Side-chain choices for a minibinder against gluconokinase

This site on gluconokinase poses a problem of mixed chemistry. A few nonpolar side chains lie among acidic, basic and small polar residues, spread over helices, loops and a strand. A binder has to cover the greasy parts without burying a charge or a hydrogen-bonding group that has no partner.

Target sequence: MSIEYKSEAAAVRRFPGSIVVMGVSGSGKSSVGEAIAEACGYPFIEGDALHPPENIRKMSEGIPLTDDDRWPWLAAIGERLASREPVVVSCSALKRSYRDKLRESAPGGLAFVFLHGSESVLAERMHHRTGHFMPSSLLQTQLETLEDPRGEVRTVAVDVAQPLAEIVREALAGLARL

Starting minibinder, 75 residues: SEEKFKVLEEALKNPEFQKNFSKDLLDLLKEFGIDAPDDDSEEGREEIANISIEAMKKNEDFLEKAYAIIARFFS

Computed backbone of the complex, before any changes:
């Protein structure tokens, strides 16, 4: 796998900057992010693991997070993006204000990989990966929240209606052209 | 950390959460060499949760990985 992407990854590393892999639940942010990180030789950080415990408690109780709940989480991600070495981070990053906060944290450069797909494709991907269907209300809420990042600076979009290896190849090729 | 443990312990008392996470927790327990029932009954899921809670008390690496699993699901 990492050998398969060697030339694209080398081109990505020529312009060092951190990478955020974004999208709604079910889009494959973690799997794609891990593969990109492995190919480039960068650390991978699961952005959701940086939620303070209070956010996890609210989510486990079915209470939606507010923007105020998300700012400490985004700040923690930003601190990782401010490091000297490039990292790959998975983060939904659904609003432009969230993406702008992350960009501000990485003045040496930040790229986004946007994983997109239809509701049915996203639901099927989650089911195939975990054996569980995602609640339709959760996915719908995230899709309604999503402010489409296509056209934003240093942003690569990849359709998830294809195998993981093709998603990763496309993401790396797009990152290399930035 | 104590805060992460307390949040996960409380969440895993809920049968709905046990159902959502039993497969992932069972896989994590196997990764750490800990025996647990491979059983998707209500009783099996509760036992997996209890074994996982004990593992989280004893092993910070297990706790951190369990935390990431659960946090990722709700993102």
């Amino acid at each position: 796998m990492s050998i398969e992407y060697k030339s694209e990854a080398a081109a990505v590393r020529r312009f060092p900057g951190s990478i955020v892999v974004m999208g709604v639940s079910g889009s494959g942010k973690s799997s794609v992010g891990e593969a990109i990180a492995e190919a480039c030789g960068y650390p991978f950080i699961e952005g959701d693991a940086l939620h303070p415990p209070e956010n996890i408690r609210k989510m486990s109780e079915g209470i939606p997070l507010t923007d105020d709940d998300r700012w400490p989480w985004l700040a923690a991600i930003g601190e990782r993006l401010a490091s000297r070495e490039p990292v790959v981070v998975s983060c939904s990053a659904l609003k432009r204000s969230y993406r702008d906060k992350l960009r501000e944290s990485a003045p040496g450069g930040l790229a986004f990989v946007f994983l997109h797909g239809s509701e049915s494709v996203l639901a099927e991907r989650m089911h195939h990966r975990t054996g569980h269907f995602m609640p339709s209300s959760l996915l719908q809420t995230q899709l309604e929240t999503l402010e489409d990042p296509r056209g934003e600076v240093r942003t690569v979009a990849v359709d998830v209606a294809q195998p993981l290896a093709e998603i990763v190849r496309e993401a790396l090729a797009g990152l290399a052209r930035l | 950390s104590e805060e992460k443990f307390k949040v996960l312990e409380e969440a895993l008392k809920n049968p709905e959460f046990q159902k959502n996470f039993s497969k992932d927790l069972l896989d994590l327990l196997k990764e750490f060499g800990i025996d647990a029932p491979d059983d998707d009954s209500e009783e099996g899921r509760e036992e997996i949760a209890n074994i996982s809670i004990e593992a989280m008390k004893k092993n910070e690496d297990f706790l951190e990985k369990a935390y990431a699993i659960i946090a990722r699901f709700f993102s």

Every structure here was predicted and every binding outcome inferred from those predictions, with nothing measured. Each variant was made from the current lead, initially the starting design, and compared with it. All mutations were in the binder.

1. K19N/F74W was computed to be neutral, so the starting design stayed. In helix 2, Lys19 had only grazed target His132, whereas Asn19 made a backbone hydrogen bond to it. In helix 4, Trp74 kept the contact of Phe74 with target Met59 and also reached Leu138. Further hydrogen bonds appeared elsewhere, yet the added contacts brought no net benefit.

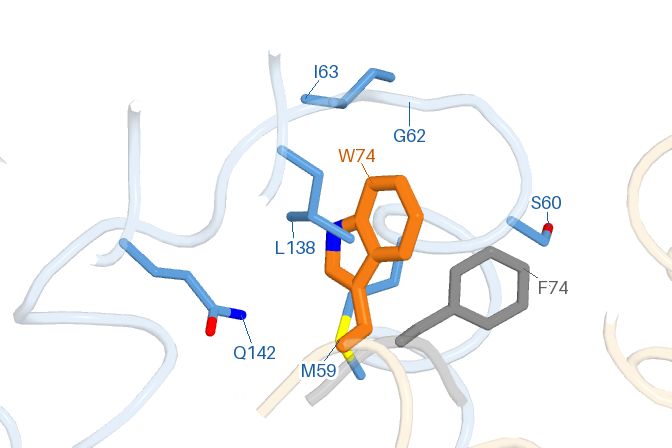
F74W near target Met59, Ser60 and Leu138, with the old side chain in gray, the new one in orange and target residues in blue. These views use one predicted model apiece and draw its polar contacts as dashes; the text goes by what most predictions agree on, which may be fewer bonds.

2. A11G/R72V was computed to be strongly unfavorable. Ala11 in helix 1 had lightly touched target Ser60, and Arg72 in helix 4 had sat near the like charge of target Arg129. The variant could not be placed reliably on the target. Glycine and valine both suit helices poorly, which may have outweighed any relief from repulsion.

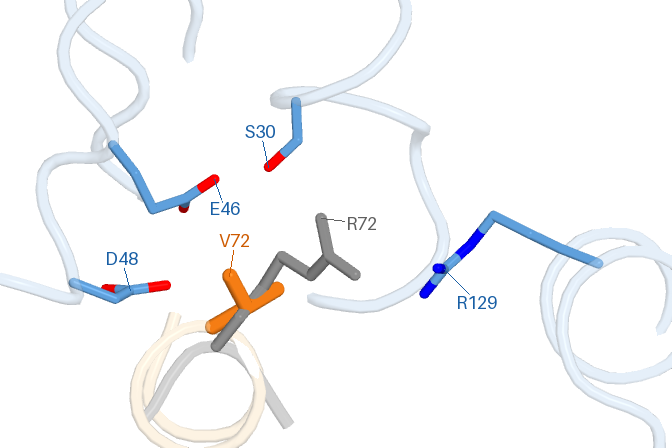
R72V overlaid on the earlier design's pose, with target Ser30, Glu46, Asp48 and Arg129.

3. Y67W/R72N came out as unfavorable, with no dependable binding geometry. Tyr67 in helix 4 had rested on target Ile56 and hydrogen-bonded to the backbone of His51. Tryptophan lacks the tyrosine hydroxyl, and asparagine is a weak helix former, so either mutation could have been responsible.

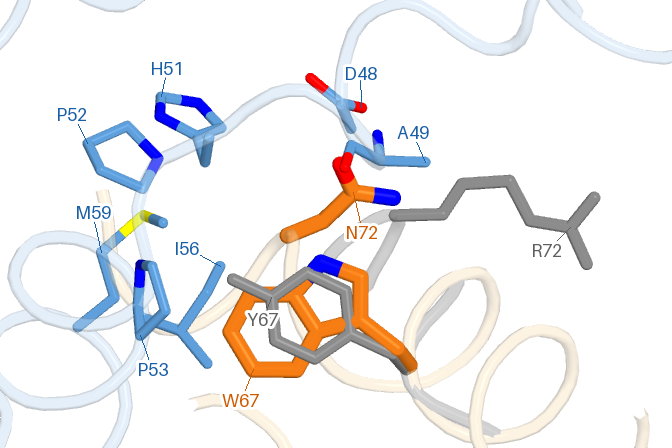
Y67W/R72N superimposed on the earlier design's pose, with target residues including Asp48, His51 and Ile56.

4. For V7L/F73L, the prediction was strongly unfavorable. Val7 in helix 1 had nestled against target Pro53, Ile56 and Arg57, while Phe73 in helix 4 had no consistent partner. The longer leucine may have fitted poorly at position 7, but the modelled complex was uncertain and the two effects were not separated.

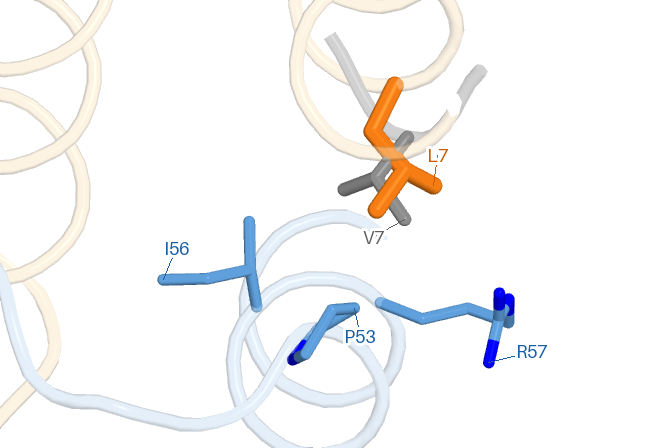
V7L beside target Pro53, Ile56 and Arg57.

5. A71I/F74L was also computed to be strongly unfavorable and gave no trustworthy pose. In helix 4, Ala71 had lain against target Asp48 and Ile56, and Phe74 against Met59. An interfacial alanine often marks a close approach, so crowding by isoleucine is a plausible cause.

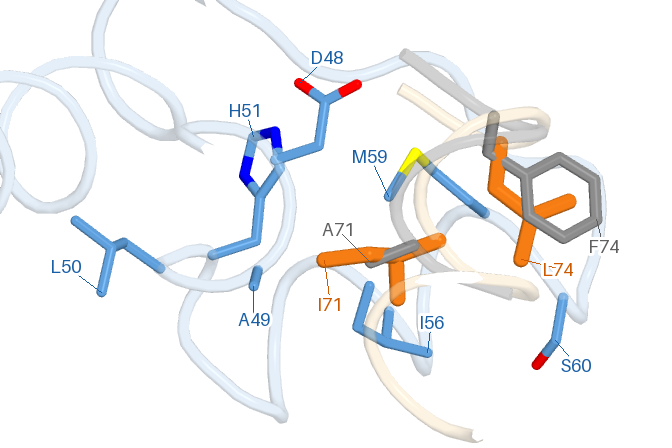
A71I/F74L with target residues including Asp48, Ile56 and Met59.

6. K19R made no appreciable computed difference and was not kept. Arginine, like lysine, only brushed target His132, as might be expected for a charge-preserving swap at the edge of an interface.

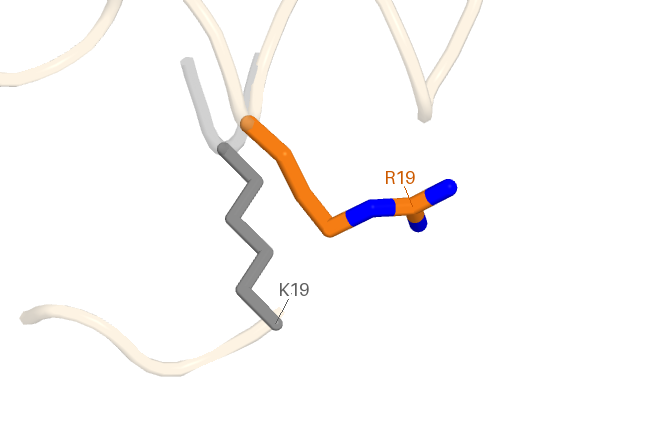
K19R, with no target residue near enough to be drawn.

7. F5I was computed to be favorable and became the current lead. Neither side chain at this helix 1 position contacted the target consistently. Elsewhere, binder Ala68 now met target Glu46, and binder Arg72 hydrogen-bonded to target Ser30. The effect was presumably indirect, perhaps through the way the binder's helices settled together.

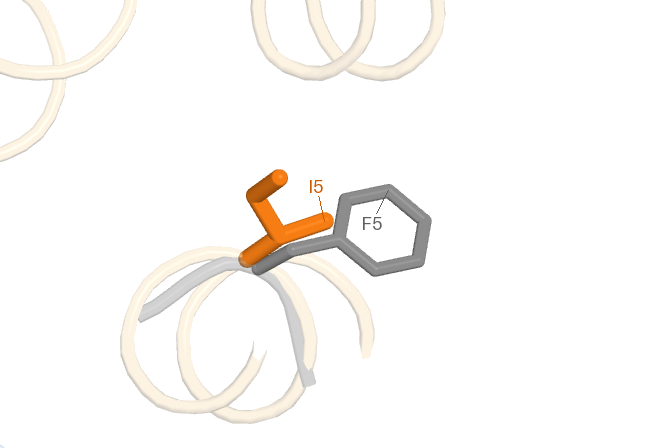
F5I, with no target residue within drawing distance.

8. A11I/F73M was strongly favorable in the calculation, and both mutations were carried forward. Ile11 packed against target Ser60, which alanine had hardly reached, and position 73 exchanged target Met134 for Thr130. Binder Glu10 gained a salt bridge to target Arg57, while binder Phe17 and Arg72 picked up target Phe133 and Glu46, respectively. Binder Ala68 lost its contact with Glu46, and Ser75 lost a backbone hydrogen bond to target Gln142. The larger side chain at 11 may have filled a gap, although this pair alone could not assign the credit.

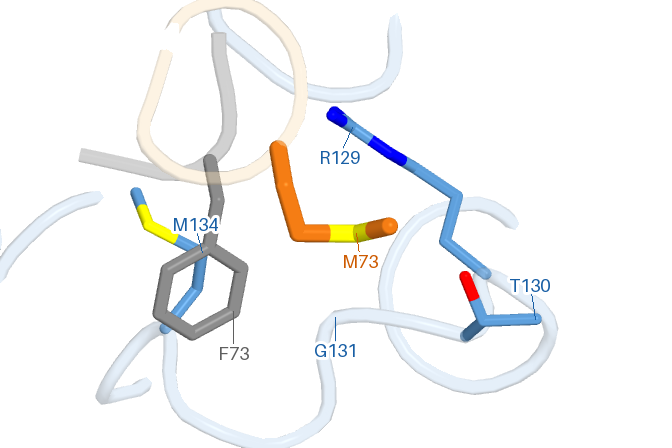
F73M with target Arg129, Thr130, Gly131 and Met134.

9. K6R/F17Y/R72M/F74S was computed to be strongly unfavorable, leaving the binder's placement uncertain. Lys6 had been marginal, but Phe17 had contacted target Ser60 and Phe133, and Phe74 had covered target Met59 and Ser60. Arg72 had lain against target Ser30 and Glu46 and formed a salt bridge with Glu34. Losing that charge and the nonpolar bulk at 74 could both have mattered.

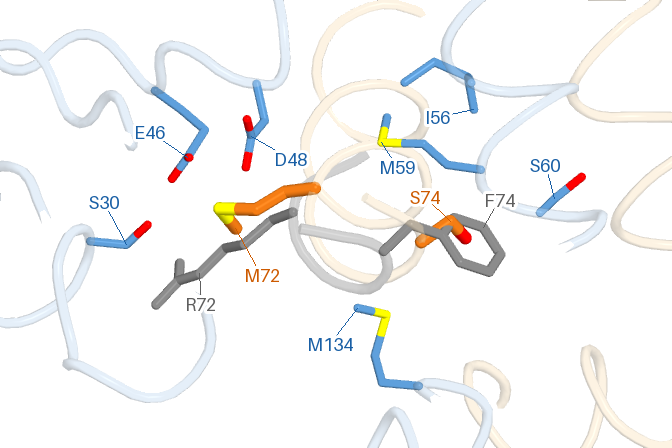
R72M/F74S overlaid on the earlier design's pose, with target residues including Ser30, Glu46, Met59 and Ser60.

10. I11T on its own was unfavorable in the prediction. Threonine only skimmed target Ser60, and binder Arg72 lost its backbone hydrogen bond to target Arg129. Since threonine shares the beta branch of isoleucine but is smaller and polar, nonpolar reach appeared to be what counted.

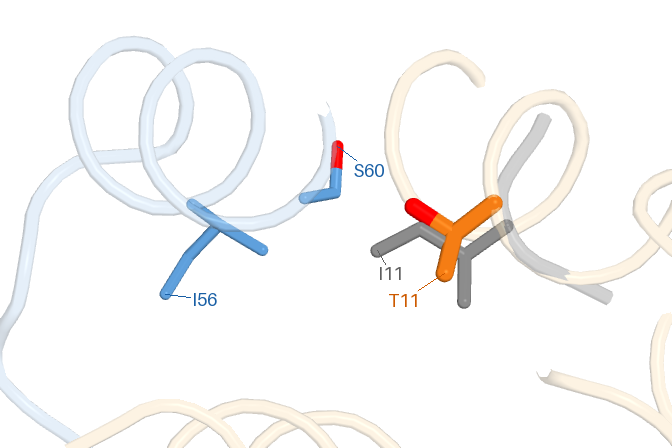
I11T beside target Ile56 and Ser60.

11. F21A/R45W/K57R/F74L was computed to be favorable and took over as the current lead. Positions 21 (helix 2), 45 and 57 (helix 3) had no lasting target contact before or after, and Leu74 covered target Met59 and Ser60 as phenylalanine had. Binder Ala71, Arg72 and Met73 lost their packing against target Ile56, Ser30 and Thr130, respectively, so the contacts did not explain the gain. The tolerance of Leu74 here did point toward A71I as the problem in variant 5.

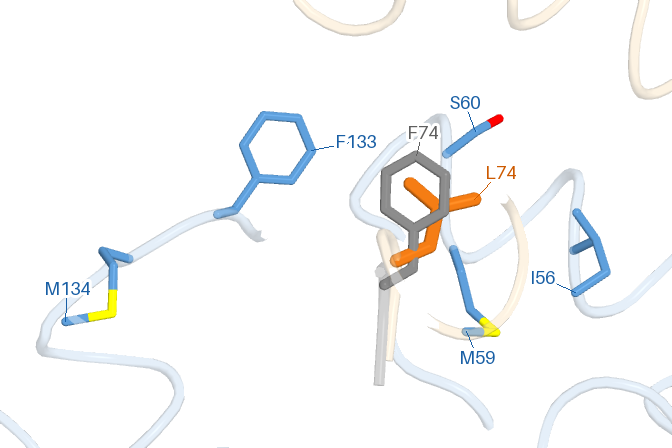
F74L with target residues including Met59, Ser60 and Phe133.

12. F17L gave an unfavorable computed result. From helix 2, the phenyl ring had spanned target Ser60 and Phe133, whereas leucine held on to neither. Being nonpolar was apparently insufficient without the length and flat face of the ring.

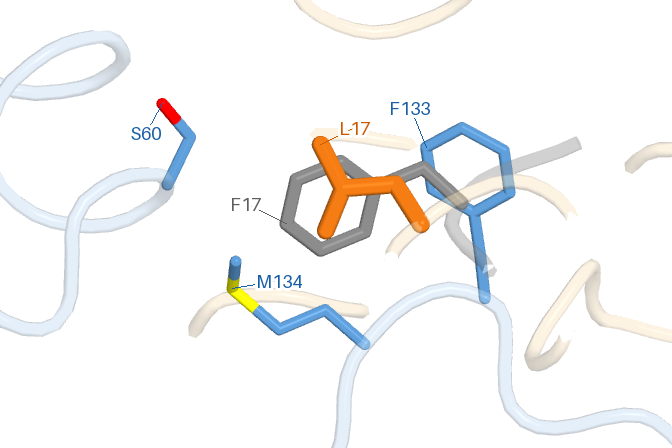
F17L with target Ser60, Phe133 and Met134.

13. S75H, at the binder's C terminus, was likewise computed to be unfavorable. Histidine still lay against target Asp48 but lost the hydrogen bond that serine had made to it. A short hydroxyl side chain was probably better positioned to pair with this acidic residue.

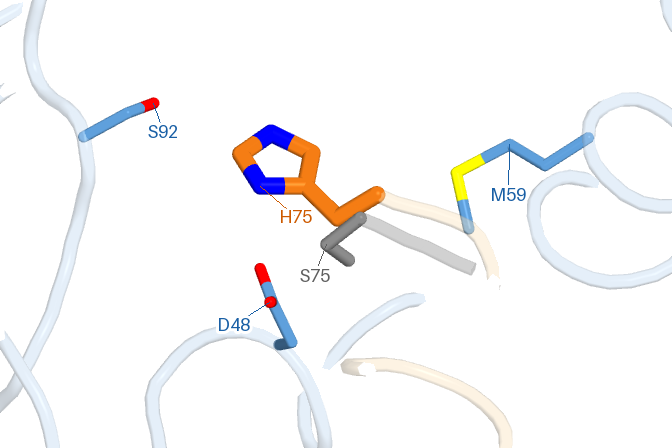
S75H with target Asp48, Met59 and Ser92.

14. E10R/E16D was neutral in the calculation, and the current lead stood. In helix 1, the salt bridge from Glu10 to target Arg57 gave way to one from Arg10 to target Glu61. In helix 2, the shorter Asp16 retained little of the contact of Glu16 with target Phe133. Having target charges of both signs within reach probably made the reversal tolerable.

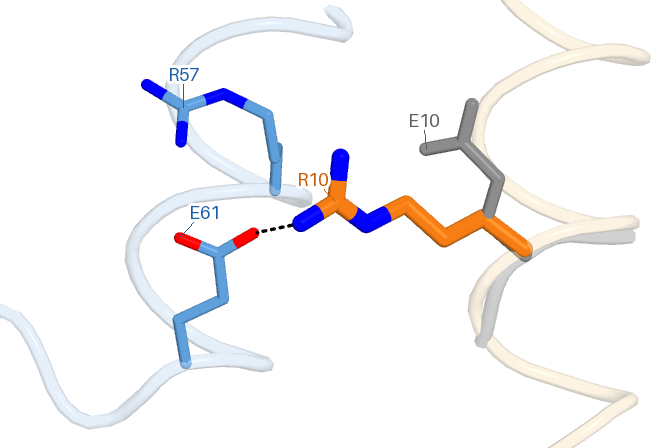
E10R with target Arg57 and Glu61.

15. V7R/F17E was computed to be strongly unfavorable. Arg7 still touched target Ile56 and Arg57, but it lost Pro53 and brought a positive charge close to Arg57, whose salt bridge with binder Glu10 disappeared. Glu17 kept none of the phenyl ring's contacts. Both mutations put charge where nonpolar packing had been, and both may have contributed.

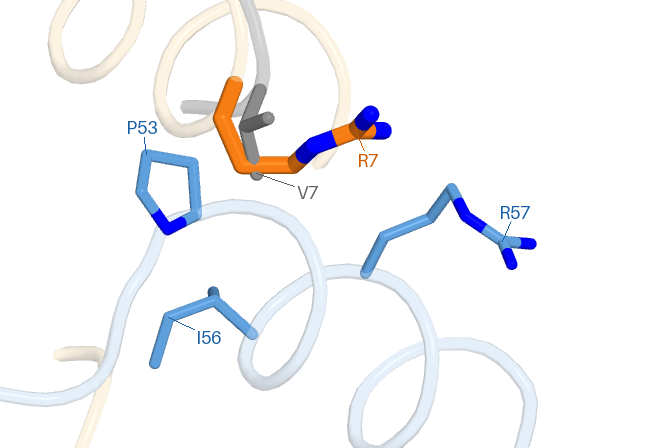
V7R beside target Pro53, Ile56 and Arg57.

16. With E10W/Y67W/L74S/S75R, the computed outcome was again strongly unfavorable. Trp10 lay on target Arg57 and Glu61 without a salt bridge, and Trp67 hydrogen-bonded to the backbone of target Ala49 instead of His51. Ser74 no longer reached target Met59, and binder Val7 lost target Ile56. Arg75 did form a salt bridge with target Asp48, but this evidently could not offset the rest.

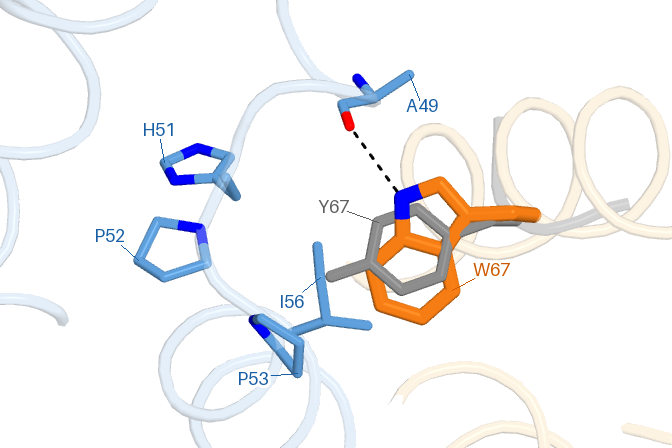
Y67W with target Ala49, His51, Pro52, Pro53 and Ile56.

17. E10N/I11K/F17N/S75G was predicted to be strongly unfavorable, and no credible complex emerged. The mutations replaced the side chains that had paired with target Arg57, covered Ser60 and Phe133, and hydrogen-bonded to Asp48. The result was consistent with the single mutations at binder positions 11, 17 and 75.

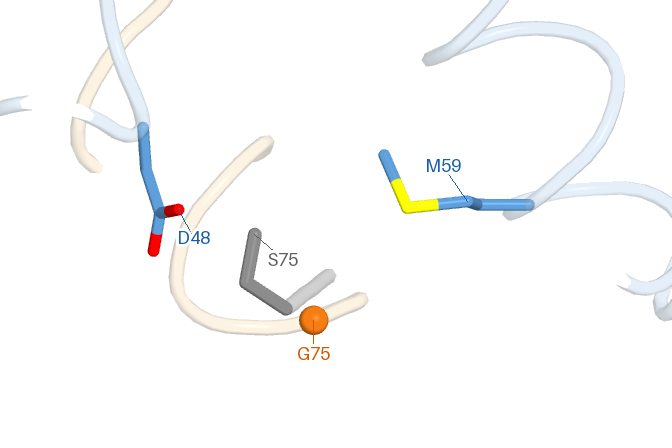
S75G with target Asp48 and Met59.

18. F17M/A71F/R72Y/M73E was computed to be strongly unfavorable, and the binder adopted a different pose. Met17 kept target Ser60 but lost Phe133, while Phe71 extended beyond target Asp48 to His51 and Met59. Tyr72 met target Ser25, Leu138 and Gln142 in place of Glu46 and His132, and position 73 stayed peripheral. Bulk at 71 may have displaced helix 4, although that mutation was not tested alone.

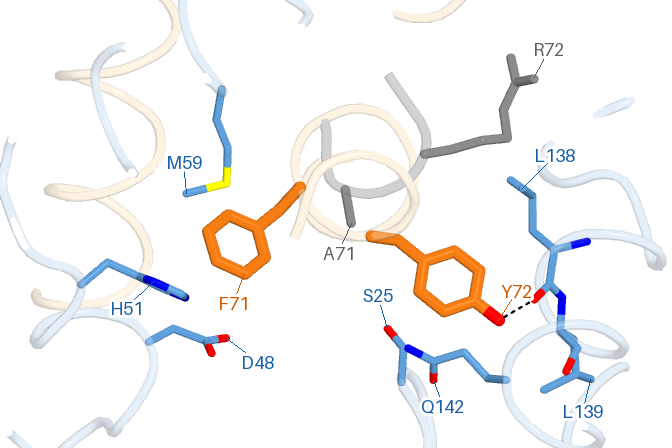
R72Y/A71F with the old binder overlaid on the new pose, near target Ser25, Asp48, His51, Met59, Leu138 and Gln142.

The best design overall was variant 11, which carried F5I/A11I/F21A/R45W/K57R/F73M/F74L. It was computed to be far more favorable than the start, and its interface was predicted with confidence.

Final sequence: SEEKIKVLEEILKNPEFQKNASKDLLDLLKEFGIDAPDDDSEEGWEEIANISIEAMRKNEDFLEKAYAIIARMLS

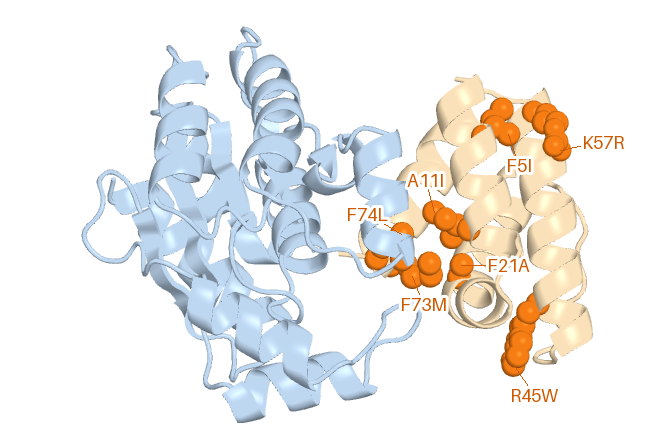
The whole final complex, with the target in pale blue, the binder in pale orange and side chains that differ from the start as orange spheres.

For this target, the predictions favored well-fitted nonpolar side chains along its helical stretch from Pro53 to Ser60. In the binder, that meant a compact valine at 7 against target Pro53, Ile56 and Arg57, isoleucine at 11 against Ser60, and phenylalanine at 17 spanning Ser60 and Phe133. Position 74 was more permissive, with leucine, phenylalanine and tryptophan all able to cover target Met59. Away from the interface, isoleucine was preferred to phenylalanine at binder position 5.

Around that packing, the models favored a serine at 75 to hydrogen-bond with target Asp48, and accepted either glutamate or arginine at 10, each with a salt-bridge partner. They also supported keeping binder Tyr67 against the backbone of target His51, a small Ala71 against target Asp48, and Arg72 beside target Glu46, although these positions, like 7, were only changed in combination. The changes to avoid, as far as the predictions went, were charge at 7 or 17, loss of the ring at 17, small polar residues at 11 or 74, and added bulk at 71 or 75.